# Designing a binder for a bacterial UspA domain-containing protein

Target sequence: MLNFKNILYSIDLDSKNISSLEKALEFAQFFNCPIHILYVNDIEAGYRHPTDREDAVALRVKEIVPESILENLDIIYAVSKGKTAEEIFRYAQNNNIDLIIVGHKHRGKLYSSLFDSTDVNIIDAASLPVLVIPEK

Starting binder sequence: QEPFKLVKMSLEEFKKFVEKAAELAKKGDEEEFRKFLEENGFKPLPGGGMFRPISLSSDPLAVIFAKSLSPEEIAEFFEQLYKFYKYRESQ

Co-folded model of the target and the binder:
């Protein structure tokens, strides 16, 4: 039976809607596994407060997620710079990720990659499921 | 605005779907397994992956599988997703 060993959530630091992040944290808690929170500094995304600092990502998460949720999780913060879809799947391959979870803002980029055959090799190389959580 | 045409599925209906997926995955016929997914609303993507927007217990989500995932890996993911939502229902 498949048991998740490492979950990846790709975070949008500009978003105030945390529903997809909260669900990713629920998955990590239920499966009792580490969760990687990855921020991809993608200059084409137009982020208001881009960062290359892992501690900035951690601070932002602590500001928007209750401590009662965070204190019982094994959270690994990471930052990369590049195209969002490429960096997500590269990180997943390099860090034994079993499940990728993304929210609404990354959905368009993942759909573009999946509909454009030039990017499909990155997804196939990851060989893992991607859970896309729509946000209202 | 909803981004997808959601397929609403009760947790009981999802359990039956998961059990059938596991049965077909054991047969090892990848084409039959993919046809089963298509018959149940999964849409093929240009890169060969599979995608389905669903609502489980009123919780919308979409599942995307890379082309390289085996039927057994996909069926096992469905089993884990069922366990998660079954657990959530009891909370």
């Amino acid at each position: 039976m498949l048991n998740f060993k490492n979950i990846l959530y790709s975070i949008d630091l500009d978003s105030k809607n945390i529903s997809s992040l909260e669900k990713a944290l629920e998955f990590a808690q239920f499966f009792n596994c580490p969760i990687h929170i990855l921020y991809v500094n993608d200059i084409e995304a137009g982020y208001r407060h881009p960062t290359d600092r892992e501690d900035a990502v951690a601070l932002r998460v602590k500001e928007i997620v209750p401590e009662s949720i965070l204190e019982n999780l094994d959270i690994i913060y990471a930052v990369s710079k590049g195209k969002t879809a490429e960096e997500i799947f590269r990180y997943a391959q390099n860090n034994n990720i079993d499940l990728i979870i993304v929210g609404h803002k990354h959905r368009g980029k993942l759909y573009s990659s999946l509909f454009d055959s030039t990017d499909v090799n990155i997804i196939d190389a990851a060989s893992l499921p991607v859970l896309v959580i729509p946000e209202k | 605005q909803e981004p997808f045409k959601l397929v609403k599925m009760s947790l009981e209906e999802f359990k039956k779907f998961v059990e059938k997926a596991a049965e077909l995955a054991k047969k090892g016929d990848e084409e039959e397994f993919r046809k089963f997914l298509e018959e149940n609303g999964f849409k093929p993507l240009p890169g060969g992956g599979m995608f389905r927007p669903i609502s489980l217990s009123s919780d919308p989500l979409a599942v995307i599988f890379a082309k390289s995932l085996s039927p057994e890996e996909i069926a096992e993911f469905f089993e884990q997703l069922y366990k998660f939502y079954k657990y959530r229902e009891s909370q």

All structures and binding outcomes here are computed predictions, not measurements.

## Design 1: Y85F

The starting binder is the reference until a design improves on it. Its Y85, in helix 3, only grazes target K23. What does Y85F do?

Prediction: Predicted binding is essentially unchanged, and the reference stays. F85 makes no lasting target contact, so the hydroxyl probably contributes little.

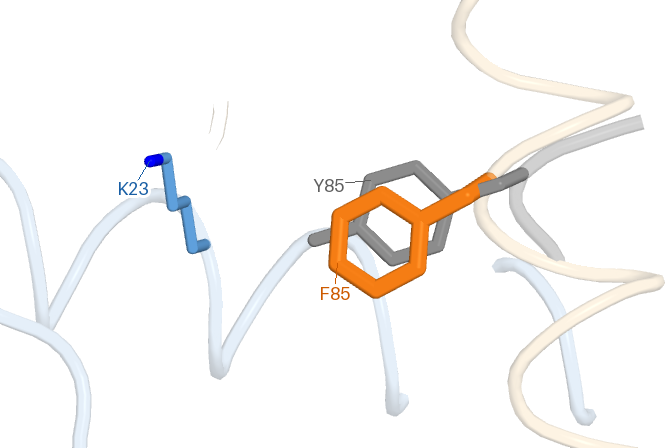
Y85F beside target K23, with the old side chain gray, the new one orange and target residues blue. Throughout, dashed lines are the polar contacts of just the one model drawn; the text counts only contacts that most of the models share.

## Design 2: Q80F

Binder Q80, in helix 3, rests against target F4 and F31. How does Q80F fare beside these rings?

Prediction: Predicted affinity holds level, and Q80 stays. F80 touches the same residues, and its ring apparently adds little.

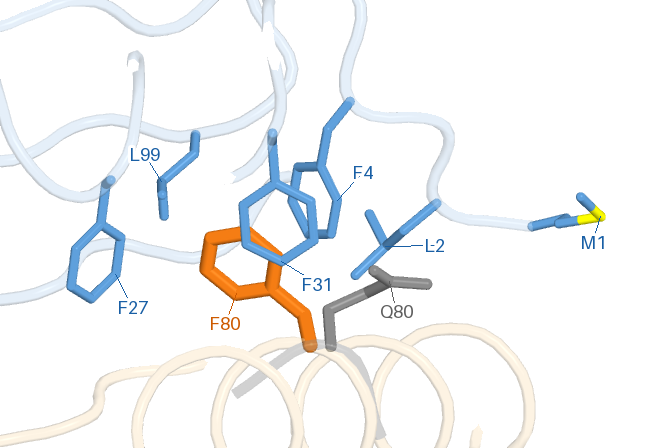
Q80F near target F4, F27 and F31.

## Design 3: Q80K

What if the same glutamine, against target F4 and F31, becomes lysine?

Prediction: Predicted binding is stronger, and this becomes the reference. K80 keeps both contacts, reaches target L2 and N3, and hydrogen-bonds to the N3 backbone. These additions may help, though they need not be essential.

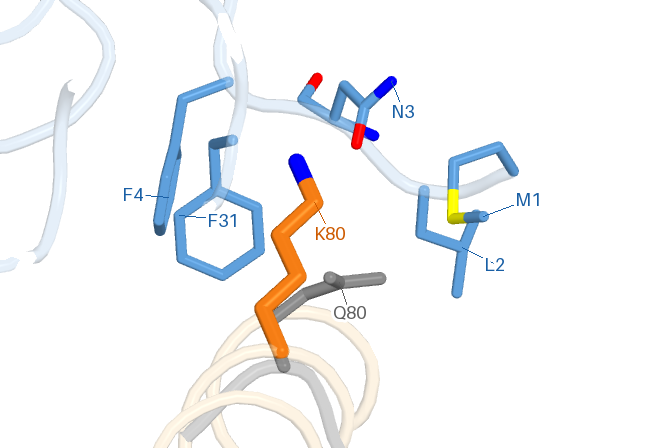
Q80K with target L2, N3, F4 and F31.

## Design 4: E2L+F4Y+A66Y

Among the binder's loop residues, E2 has no stable partner, F4 touches target H104 and V132, and A66 touches I123. What follows from changing all three?

Prediction: Predicted affinity increases, and all three changes enter the reference. Binder L2 meets target H104 and P134, while Y4 moves to F115. Y66 contacts F89, S117, I123, A126 and V130 and hydrogen-bonds to the L114 backbone. Broader packing plausibly explains the gain, but no change can be credited separately.

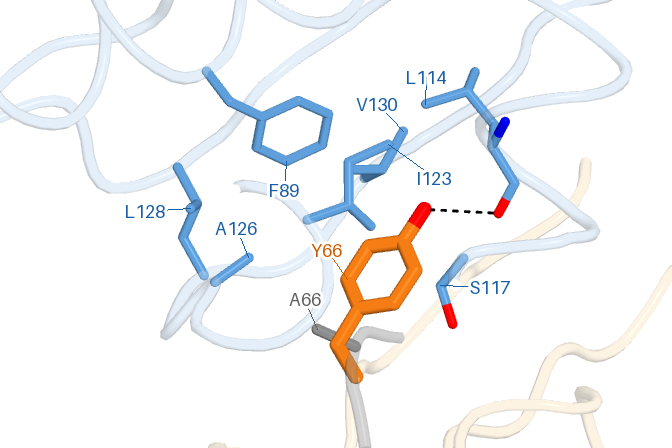
A66Y among target F89, L114, S117, I123, A126 and V130.

## Design 5: L45S+K67N

Binder L45, in strand 1, lies against target F115, and loop residue K67 brushes D124. How do serine and asparagine compare?

Prediction: The pair gives weaker predicted binding and is dropped. S45 still touches F115 and hydrogen-bonds to its backbone, but N67 has no steady partner, and binder I64 loses F115. Reduced hydrophobic cover of that ring may be the cost.

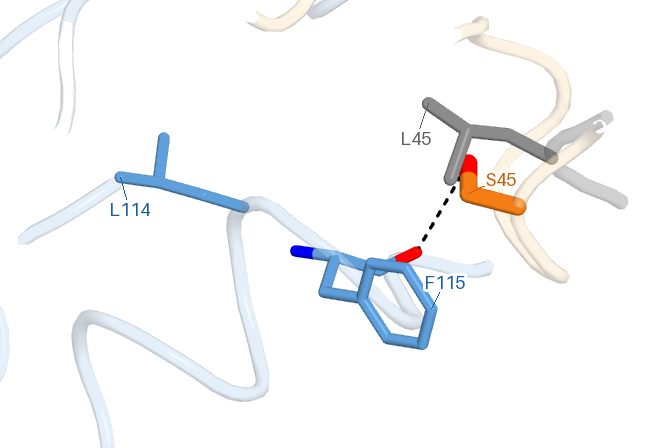
L45S beside target L114 and F115.

## Design 6: Y66V

Binder Y66 spans target F89, S117, I123, A126 and V130 and hydrogen-bonds to the L114 backbone. What happens with valine?

Prediction: Predicted affinity decreases, so Y66 stays. V66 touches only I123 and S127. This isolated change suggests that tyrosine's reach, its hydrogen bond or both matter.

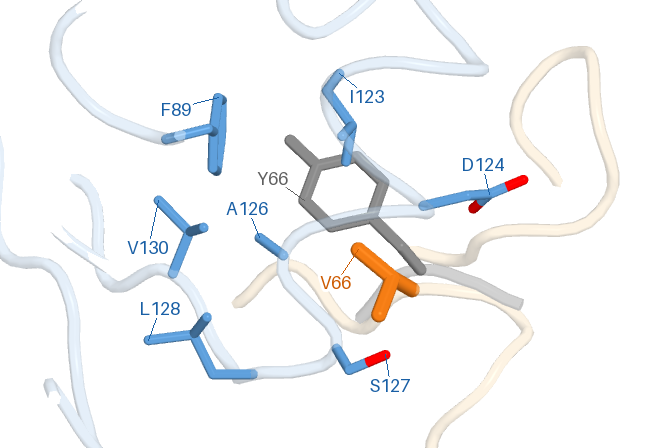
Y66V near target F89, I123, S127 and V130.

## Design 7: P60M+L69W

Binder P60, in strand 3, meets target P134, while loop residue L69 meets S127 and L128. What do larger side chains do here?

Prediction: Predicted binding is much weaker, and neither change is kept. M60 adds target H104, W69 switches to target L2 and P129, and the binder shifts, separating its L45 from F115. The added bulk may not fit the original arrangement.

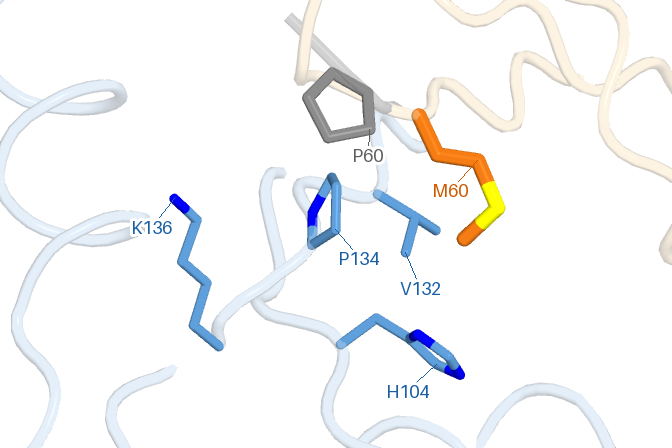
P60M near target H104 and P134.

## Design 8: K80S

Binder K80 touches target L2, N3, F4 and F31 and hydrogen-bonds to the N3 backbone. What is the effect of serine?

Prediction: Predicted affinity hardly moves, and K80 stays. S80 keeps only F4 and F31. The hydrogen bond therefore looks dispensable here, and contacts alone do not explain lysine's earlier advantage.

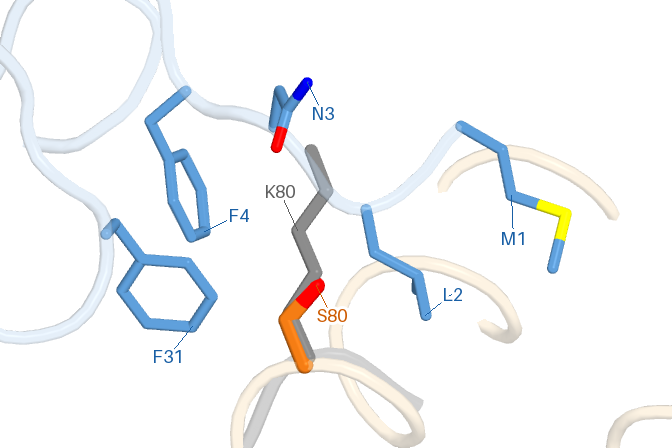
K80S with target L2, N3, F4 and F31.

## Design 9: V63R

Binder V63, in strand 3, lightly touches target V130 and L131. How does arginine fare?

Prediction: Predicted affinity decreases sharply, so V63 stays. R63 only skims V130, L131 and V132, while binder Y4 and L45 lose F115. A long, charged side chain probably suits this hydrophobic strand poorly.

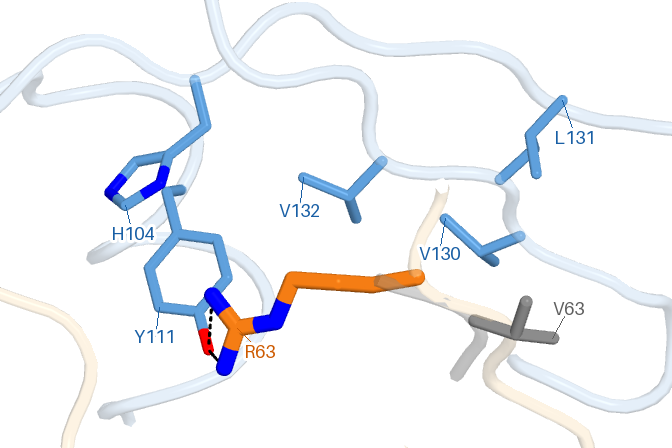
V63R beside target V130, L131 and V132.

## Design 10: I64W+Y66M+Y87V

Binder I64, in strand 3, touches target F115 and pairs with V130 through the backbone. Y66 occupies its site around I123, and Y87, in helix 3, touches F30. What does replacing all three do?

Prediction: Predicted binding is weaker, and the reference stands. W64 keeps the pairing but trades F115 for L114 and I123, while V87 retains F30. M66 misses F89, S117 and the L114 hydrogen bond, a plausible but unisolated cause.

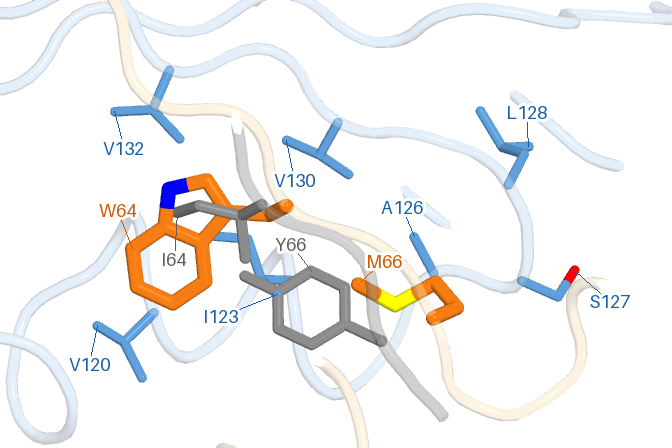
I64W+Y66M near target I123, S127 and V130.

## Design 11: F51L+Y66L+E79R

Binder F51, in strand 2, rests on target F115, Y66 reaches from F89 to V130, and E79, in helix 3, grazes target L2. How does this combination compare?

Prediction: Predicted affinity decreases, and the changes are discarded. L51 moves to target Y111, L66 keeps only A126, and R79 has no persistent contact. Thinner packing around F115 and binder position 66 may both contribute.

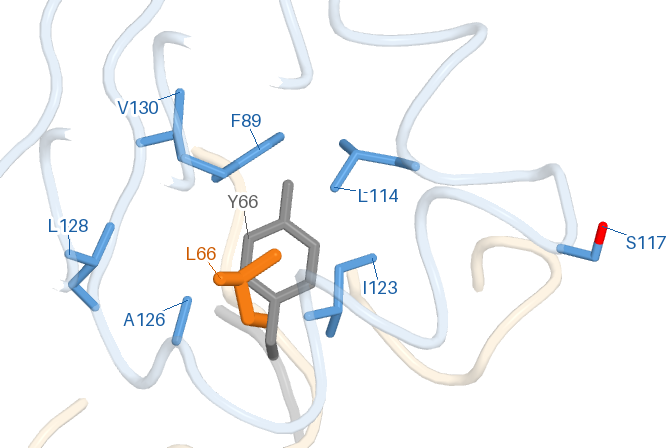
Y66L among target F89, I123, A126 and V130.

## Design 12: I64S+Y66F+K67A

Binder I64 contacts target F115 and V130, Y66 hydrogen-bonds to L114, and K67 brushes D124. What happens when these neighbors change together?

Prediction: Weaker predicted binding leaves the reference in place. The binder shifts, S64 loses the backbone pairing with V130, F66 meets only P129, and A67 still grazes D124. With the strand disturbed too, the missing hydroxyl cannot be singled out.

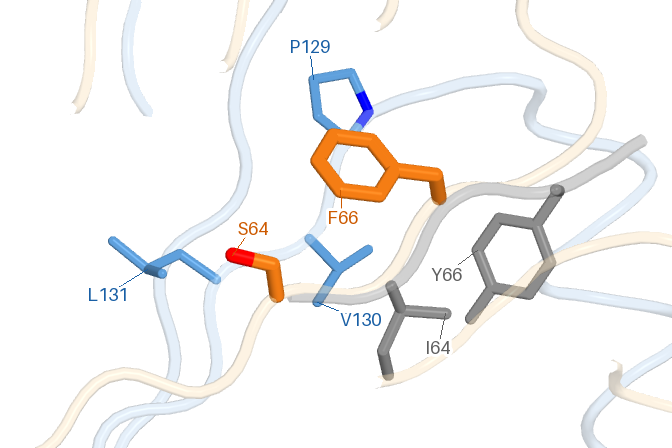
I64S+Y66F near target P129, V130 and L131, with the old binder overlaid on the new pose.

## Design 13: Y66H+L81I+K83S

Binder Y66 packs around target I123, while L81 and K83, in helix 3, touch F27 and F30 respectively. What do these changes yield?

Prediction: Predicted affinity decreases, and none is retained. I81 and S83 keep their partners, but H66 touches only A126. Losing tyrosine's contacts is the likeliest explanation.

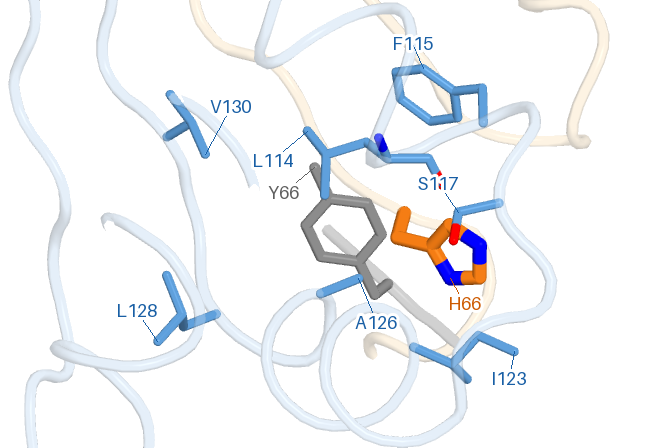
Y66H near target L114, I123 and A126.

## Design 14: V63I+L69I

Binder V63 skims target V130 and L131, and L69 lies against S127 and L128. What does isoleucine do at both positions?

Prediction: Predicted binding is stronger, making this the reference. I63 settles against L131, and I69 keeps both partners. Binder F77 also gains L131, although L61 loses it. The pair may improve the hydrophobic fit without much added bulk.

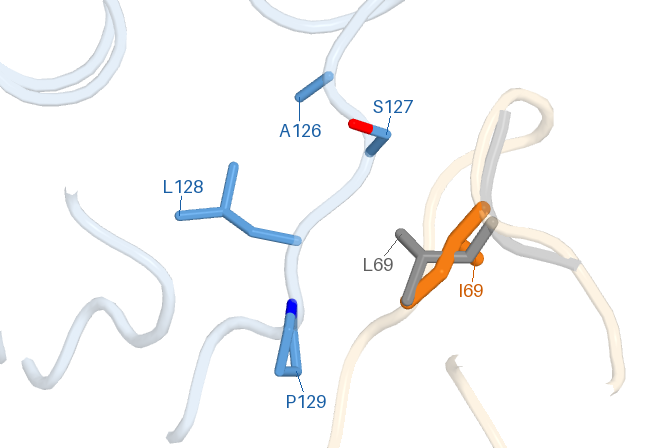
L69I beside target S127, L128 and P129.

## Design 15: E79I+K80N

Binder E79 now rests on target L2, and K80 contacts target L2, N3, F4 and F31. How do isoleucine and asparagine fare?

Prediction: Predicted binding is about the same, so the reference stays. I79 has no steady partner, and N80 loses N3, again suggesting that this hydrogen bond is optional.

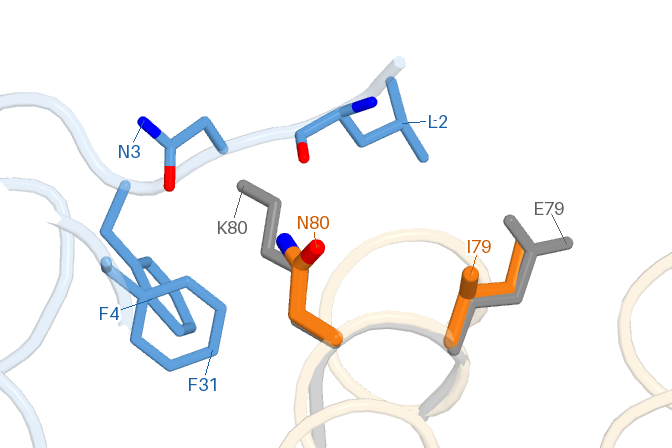
E79I+K80N near target L2, N3, F4 and F31.

## Design 16: Y4Q+E73L+F77L

Binder Y4 touches target F115. In helix 3, E73 grazes S127, and F77 contacts target F4, L99, P129 and L131. What follows from these replacements?

Prediction: Predicted affinity decreases, and the reference remains. L73 gains target L2, but Q4 loses F115 and L77 keeps only P129. The lost aromatic packing probably outweighs the new contact.

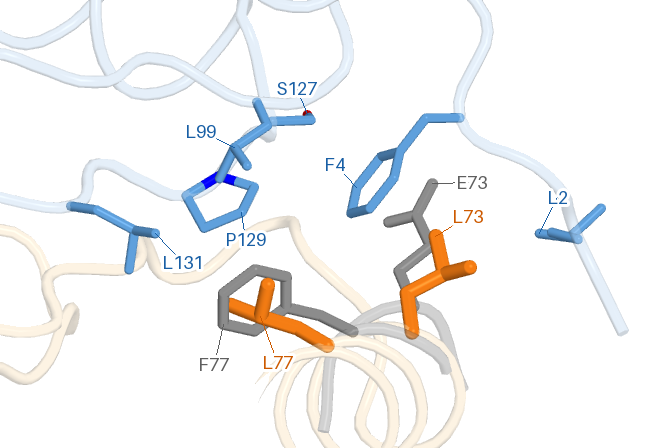
E73L+F77L near target L2, F4, L99, P129 and L131.

## What the predictions favor

Design 14 is the best overall, carrying E2L+F4Y+V63I+A66Y+L69I+Q80K. Its predicted binding is much stronger than the starting binder's, and its interface is modelled with confidence.

Final binder sequence: QLPYKLVKMSLEEFKKFVEKAAELAKKGDEEEFRKFLEENGFKPLPGGGMFRPISLSSDPLAIIFYKSISPEEIAEFFEKLYKFYKYRESQ

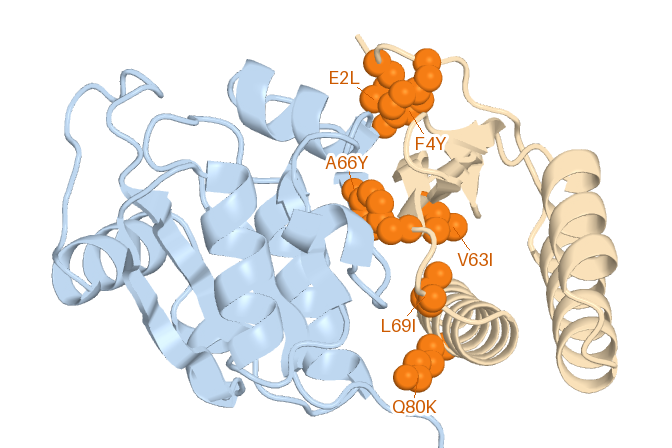
The final complex, with the target pale blue, the binder pale orange and changed side chains as orange spheres.

The predictions favor a binder strand whose A62 and I64 pair with the backbone of target V132 and V130. Modest hydrophobic side chains suit binder positions 63, 64 and 69. Tyrosine is favored at 66, packing against target F89, S117 and I123 and hydrogen-bonding to L114. Binder Y4, L45, F51 and I64 cover target F115.

In helix 3, aromatic F77 fits against target F4, L99, P129 and L131, while L81 and F84 cover target F27. Lysine is retained at binder position 80, though that site tolerates alternatives.

The predictions argue against replacing binder Y66 or placing arginine at 63. Less certainly, since these changes came in groups, they disfavor enlarging 60 and 69 together, serine at 45 or 64, and removing the rings at 4, 51 and 77.